# Reading a nanobody interface: variants against a PqqD family protein

The target is an HPr-rel-A system PqqD family protein from Pseudomonadota, and the sequence shown may be one domain of it.

Target sequence: MHRYRAAPAATLRIEPLDSLTLIYHRTSGITHVVDSPVPELIAALDNQTLTLDEALAALAAAHDLIDPDRAALAARLGELTQAGLVEQV

The site of interest spans strands and helices. The target's strands contribute L17, L20, L22 and the run from I30 to V34, its helices contribute V38, R76, E79, L80 and A83, and its loops add D18 and L85. Much of this surface is hydrophobic, with charges at D18, R76 and E79.

The binder is a 121-residue nanobody (VHH), whose variable loops are called CDR1, CDR2 and CDR3. Its residues are numbered sequentially rather than by an antibody scheme.

Starting binder sequence: QVQLVETGGGLVQPGGSLRLSCTASGFTSTDLTPNWVRQAPGKGLEWLSSINYANTRITYADSVKGRFTISRDNAKNTLYLQMNSLQPDDTAVYFCARIVRNQSSLSRLYWGQGTQVTVSS

All structures and binding outcomes described here are computed predictions, not measurements. Each variant is made from the best design so far, and mutations always refer to the binder.

## 1. L109K

The L109K variant's affinity for the target is estimated to be lower than that of the starting design. A hydrophobic CDR3 leucine becomes a flexible, positively charged lysine. Neither design has a reliable placement on the target, so no particular contact can be blamed.

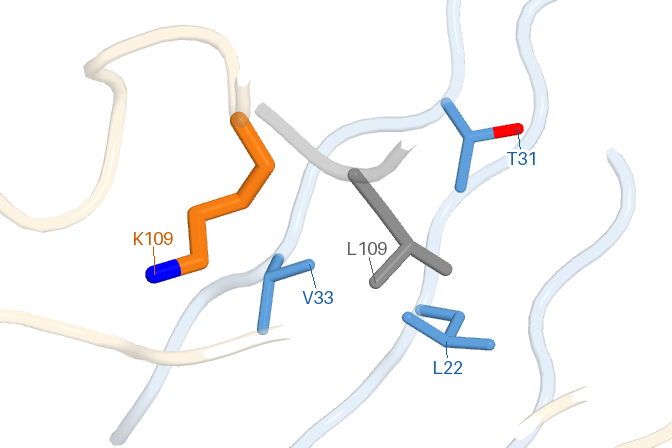
Close-up of L109K, with the old side chain in gray, the new one in orange and target residues L22, T31 and V33 in blue. These views use one predicted model apiece and draw its polar contacts as dashes; the description keeps to bonds found in a majority of the models.

## 2. L106Y/S107Y

Under L106Y/S107Y, the predicted affinity moves downward. Adjacent tyrosines add considerable bulk to CDR3 and may be hard to accommodate. The binding geometry is uncertain before and after, however, and the effects of the two mutations cannot be separated.

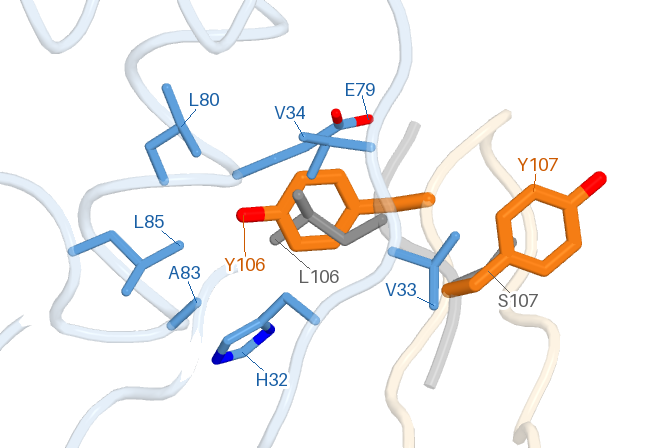
L106Y/S107Y, shown with target residues H32, V33, V34, E79, L80, A83 and L85.

## 3. S104D/R108N

The binder bearing S104D/R108N is predicted to stick to the target less well than the starting design. Adding aspartate and removing arginine both make CDR3 more negative. That could matter at a site containing acidic residues, but there is no trustworthy pose against which to check the idea.

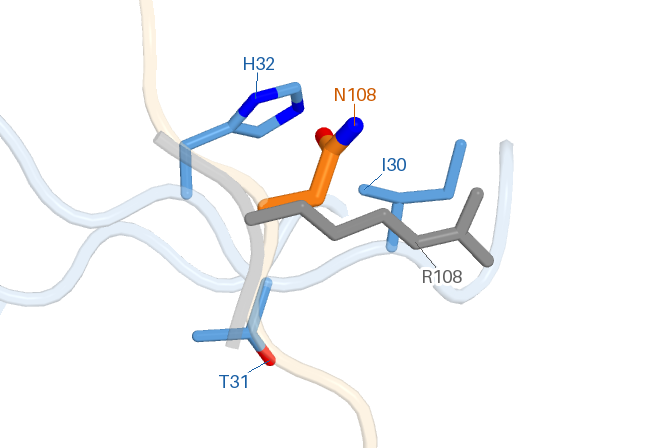
The R108N mutation, shown with target residues I30, T31 and H32.

## 4. L109I

In this model, L109I appears to leave the binder worse at binding the target. Isoleucine matches leucine in size and hydrophobicity but branches at the beta carbon, closer to the backbone. The result suggests that shape matters here, although neither complex is defined well enough to show how.

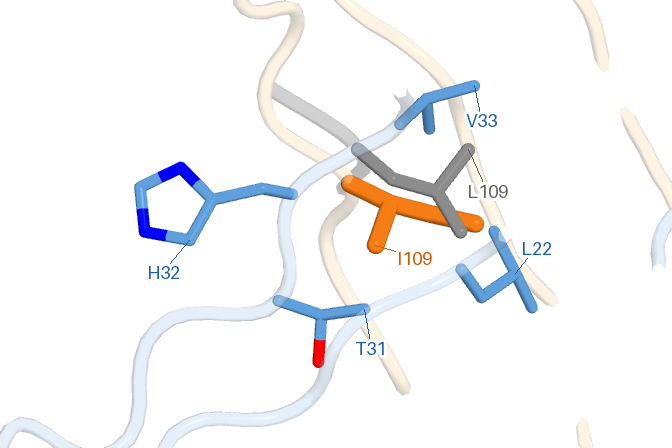
L109I, shown with target residues L22, T31, H32 and V33.

## 5. L106D

Compared with the best design so far, still the starting sequence, L106D produces looser predicted binding. Aspartate offers less nonpolar surface than leucine, and its charge is costly to remove from water. Either could contribute, but the contacts remain unresolved.

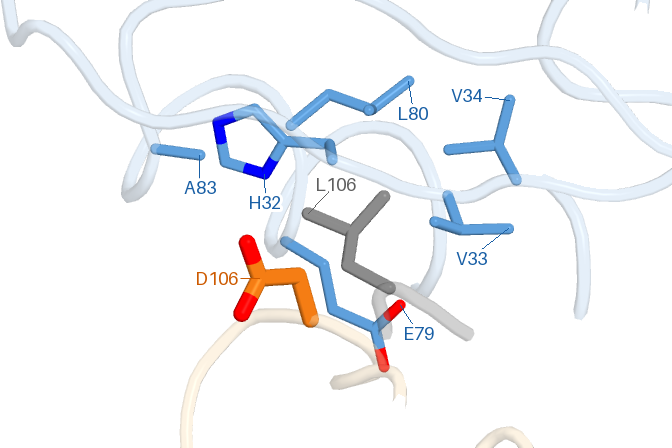
L106D, shown with target residues H32, V33, V34, E79, L80 and A83.

## 6. S107M

The S107M variant's affinity is estimated to be below that of the best design so far. A small, polar serine gives way to a long, nonpolar methionine. With neither binder placed dependably, the loss of the hydroxyl cannot be distinguished from the gain in size.

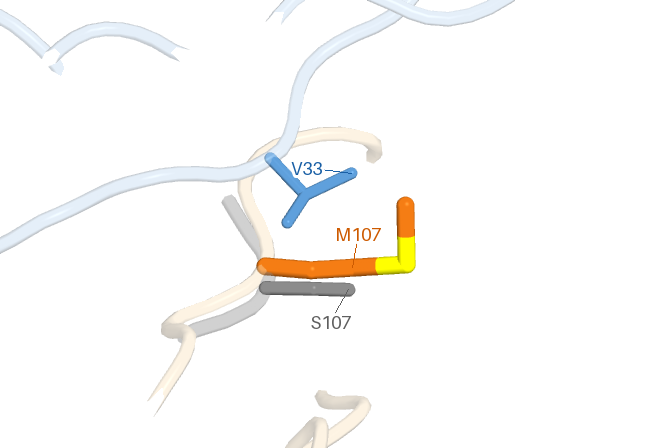
S107M, shown with target residue V33.

## 7. L109H

With L109H, the computed affinity falls, and the pose is again too uncertain to supply an explanation. Histidine is flatter and more polar than leucine. Taken with lysine and isoleucine, it suggests that this position favors leucine's particular combination of shape and hydrophobicity.

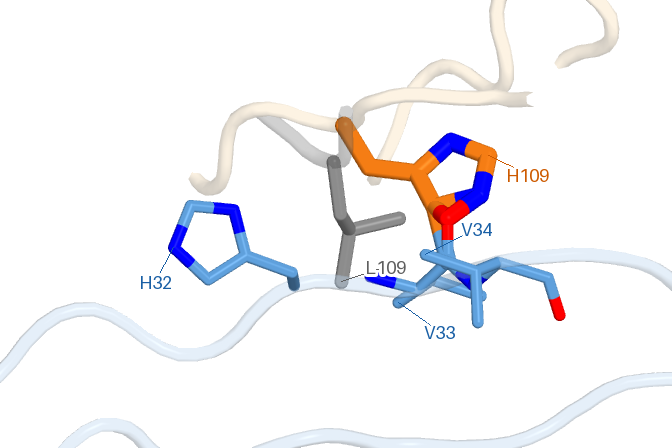
L109H, with the old binder laid onto the new pose and target residues H32, V33 and V34 drawn.

## 8. R108Y/L109I

The binder carrying R108Y/L109I is expected to hold the target less well than the best design so far. L109I is already unfavorable alone, and exchanging the neighboring arginine for tyrosine does not rescue it. Without reliable contacts, this says little about R108Y by itself.

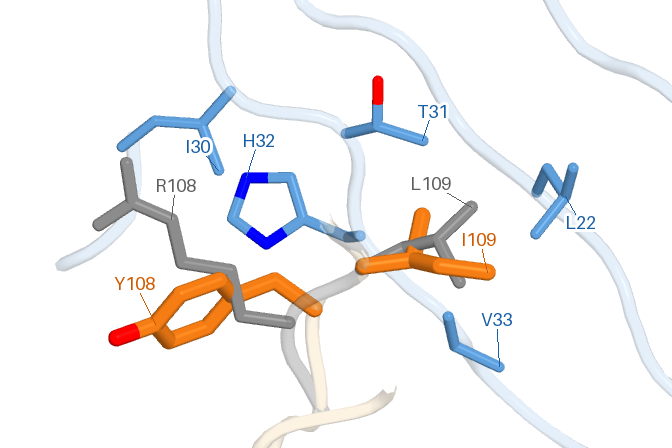
R108Y/L109I, shown with target residues L22, I30, T31, H32 and V33.

## 9. S105N

As modelled, S105N leaves the nanobody a poorer binder. Asparagine is still polar, but it is larger than serine and holds its hydrogen-bonding groups farther out. No settled pose shows whether this is the cause, and the starting sequence remains the best design so far.

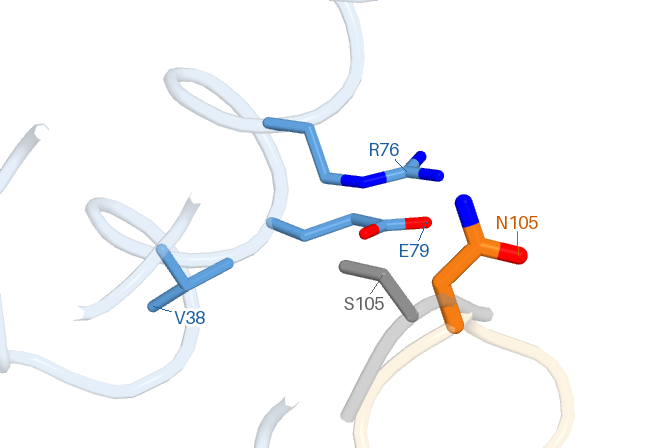
S105N, shown with target residues V38, R76 and E79.

## 10. N55G/S104P

Relative to the starting design, N55G/S104P produces tighter predicted binding. The binder now has a credible placement on the target. Its P104, in CDR3, rests against the target's helical residue E79, while its G55, in CDR2, makes no persistent target contact.

Proline restricts the backbone and may hold CDR3 in a shape suited to the site. Glycine permits unusual backbone angles and could ease a turn in CDR2. Neither mutation is tested alone, so the credit belongs to the pair, and both are carried forward.

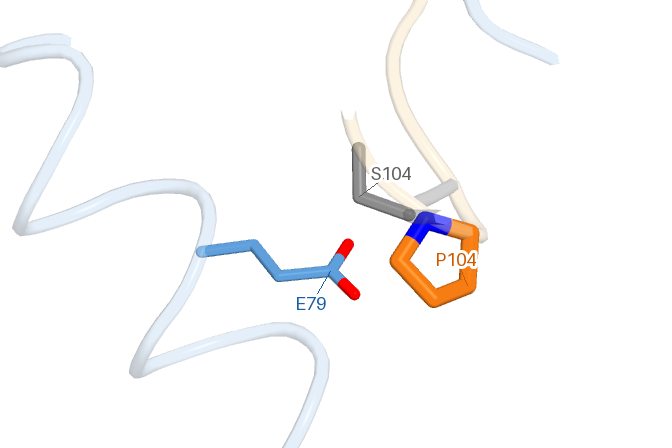
The S104P mutation, shown with target residue E79.

## 11. S107L/L109V

The S107L/L109V variant's affinity is estimated to be far lower than that of the best design so far. Before the change, binder S107 and L109 form backbone-to-backbone hydrogen bonds with target V33 and T31, respectively, much as neighboring strands pair in a sheet. L109 also nestles against target L22, T31 and V33. Afterward, the binder has no convincing placement.

Valine may be too short, and branched too near the backbone, to reproduce leucine's packing. Leucine at 107 may crowd the pairing, which would fit the earlier losses with methionine and tyrosine. Either mutation, or both, could be responsible.

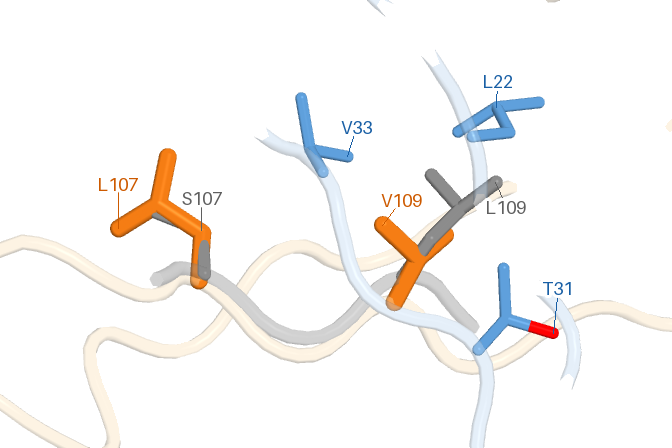
S107L/L109V, shown with target residues L22, T31 and V33.

## 12. L106K

Under L106K, the predicted affinity drops sharply. Binder L106 lies against target E79 and L80, whereas the lysine variant has no well-defined pose. A lysine near a glutamate can look attractive, but leucine probably uses the nonpolar stem of E79 together with L80. A nearby charge does not guarantee a useful salt bridge.

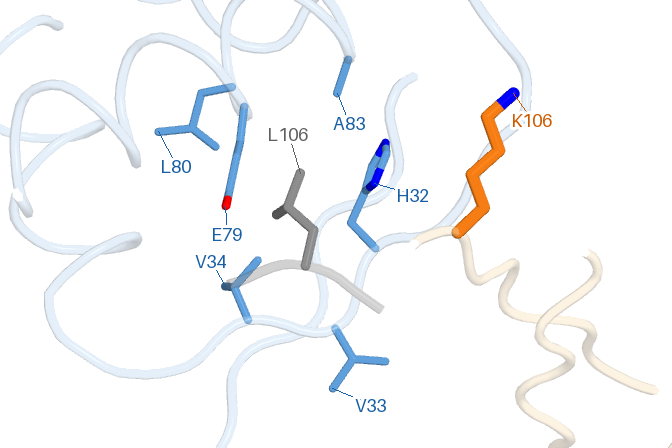
The L106K variant laid onto the earlier design's pose, with target residues H32, V33, V34, E79, L80 and A83.

## 13. Q103T

The binder bearing Q103T is predicted to stick to the target better than the best design so far. In CDR3, Q103 simply leans on target E79, while T103 keeps that contact and adds a hydrogen bond to it. Threonine's short side chain plausibly presents a hydroxyl to the glutamate with little flexibility to lose on binding. Q103T is carried forward with N55G/S104P.

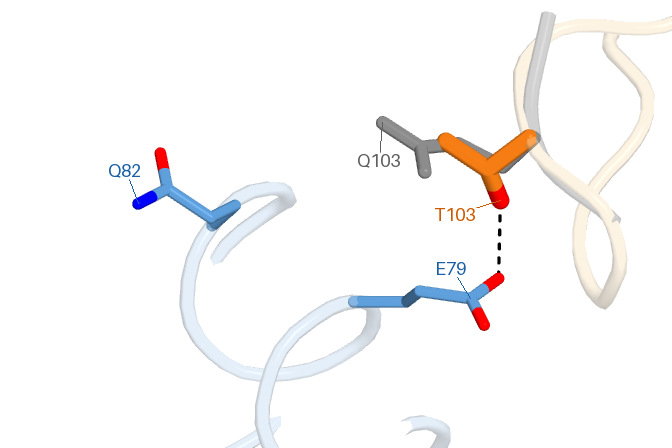
Q103T, shown with target residues E79 and Q82.

## 14. R108Y

In this model, R108Y appears to weaken binding. Both the old arginine and the new tyrosine sit against target I30, so the contacts do not explain the difference. Arginine's flexibility or charge may help, which would also be consistent with the losses in both earlier variants that remove it.

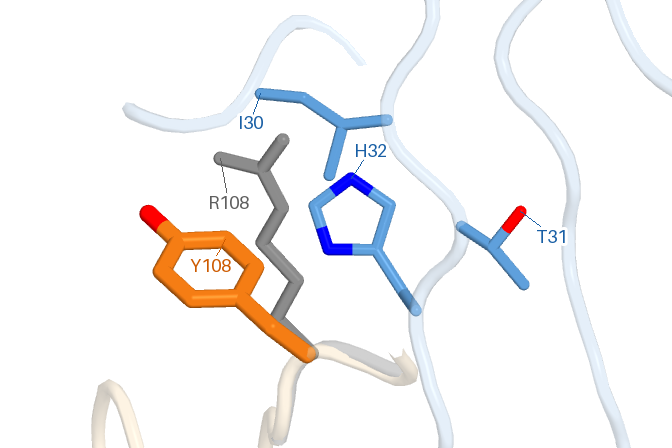
R108Y, shown with target residues I30, T31 and H32.

## 15. L106F

Compared with the best design so far, L106F gives much looser predicted binding. Leucine fits against target E79 and L80, but with phenylalanine the complex can no longer be modelled with confidence. Hydrophobicity alone seems insufficient, perhaps because a broad, rigid ring cannot occupy the same space.

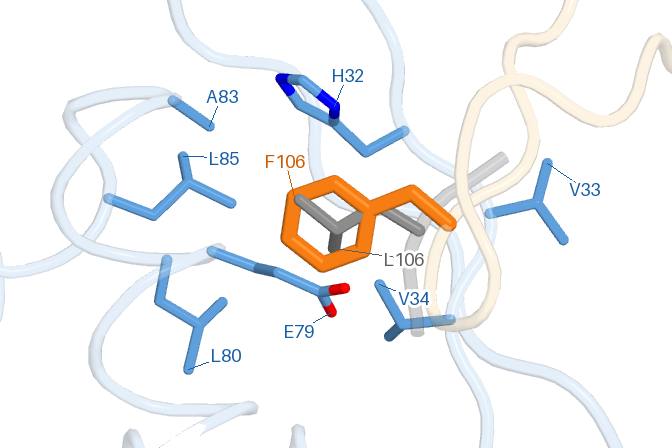
L106F, shown with target residues H32, V33, V34, E79, L80, A83 and L85.

## 16. L106P

The L106P variant's affinity is estimated to be far below that of the best design so far. Leucine's contact with target E79 and L80 again gives way to an uncertain pose. Proline has less reach, and it may also distort the backbone just before binder S107 pairs with the target strand.

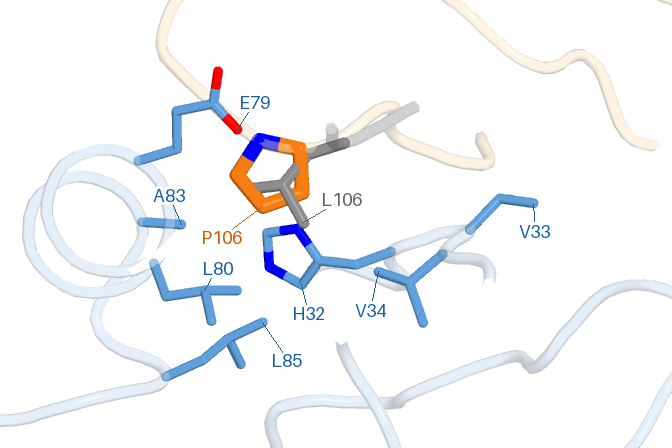
L106P, shown with target residues H32, V33, V34, E79, L80, A83 and L85.

## 17. T103P

With T103P, the computed affinity falls steeply. Binder T103 touches target E79 and hydrogen-bonds to it, while the proline variant cannot be placed reliably. Proline has neither a hydroxyl nor a backbone NH to donate. Since glutamine supports a pose without that bond, the stiffness of consecutive prolines at 103 and 104 may also contribute.

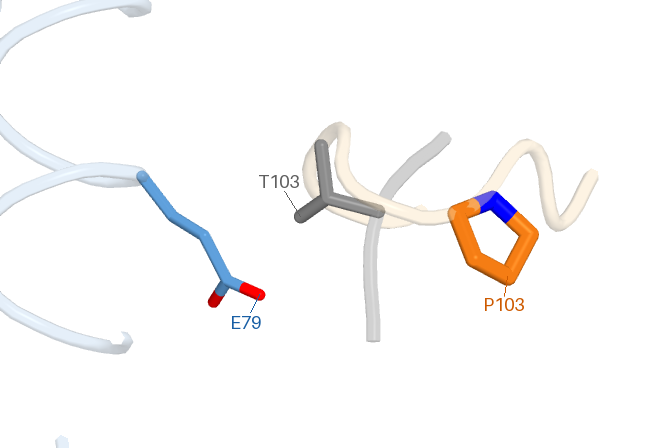
T103P, shown with target residue E79.

## 18. P34D

The binder carrying P34D is expected to hold the target far better than the best design so far. Neither proline nor aspartate at this CDR1 position makes a lasting target contact, so direct contacts do not explain the gain. Replacing proline restores a backbone NH and relaxes a constraint, which might help the nanobody support its binding loops. P34D is carried forward.

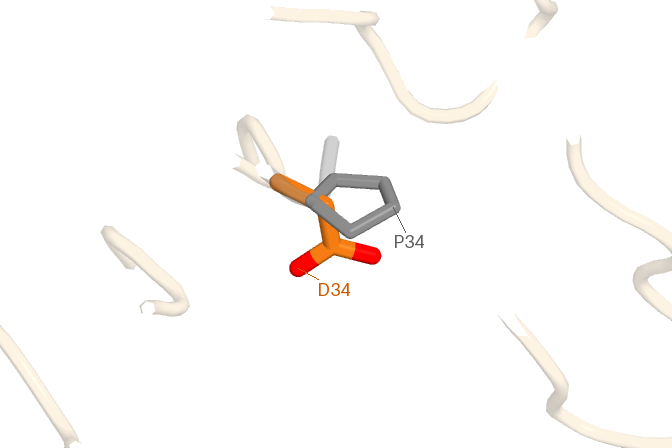
P34D, with no target residue close enough to be drawn.

## 19. L32N/N102T

As modelled, L32N/N102T leaves the binder about as good at binding the target as the best design so far. Binder positions 32, in CDR1, and 102, in CDR3, make no consistent target contact before or after, which may be why the pair is tolerated. These mutations are not kept.

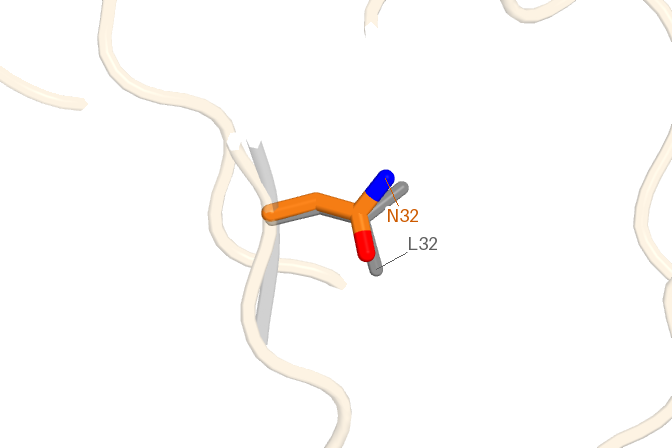
The L32N mutation, with no target residue near enough to appear.

## The resulting design

The best design overall is variant 18, which carries P34D/N55G/Q103T/S104P. It is predicted to bind far better than the starting design, and its interface is modelled with confidence.

Final binder sequence: QVQLVETGGGLVQPGGSLRLSCTASGFTSTDLTDNWVRQAPGKGLEWLSSINYAGTRITYADSVKGRFTISRDNAKNTLYLQMNSLQPDDTAVYFCARIVRNTPSLSRLYWGQGTQVTVSS

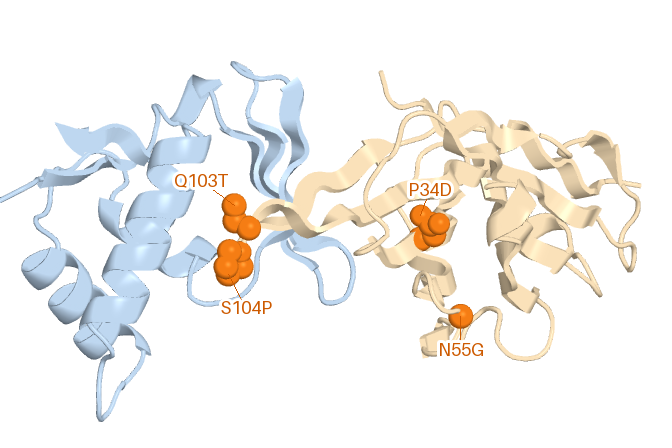
The whole final complex, with the target in pale blue, the binder in pale orange and side chains that differ from the start as orange spheres.

## What this target wants from a binder

The predictions favor a CDR3 that engages both strand and helix. On the strand side, binder S107 and L109 pair through their backbones with target V33 and T31. Small serine is preferred at 107, arginine at 108 against target I30, and leucine at 109 against target L22 and T31. Binder I99 adds hydrophobic contact with target V33, and framework W47 covers target L17 and D18, though neither position is varied here.

On the helix side, the interface centers on target E79. The short hydroxyl-bearing binder residues T103 and S105 hydrogen-bond to it, while binder L106 fits against both E79 and L80. The predictions also favor binder G55 and P104 as a pair, and aspartate over proline at binder position 34, despite its lack of a steady target contact.

The predictions argue against charged, aromatic or proline side chains at binder position 106, proline at 103, asparagine at 105, added bulk at 107 and tyrosine at 108. At 109, even isoleucine is disfavored, so the target appears to select for side-chain shape as well as hydrophobicity.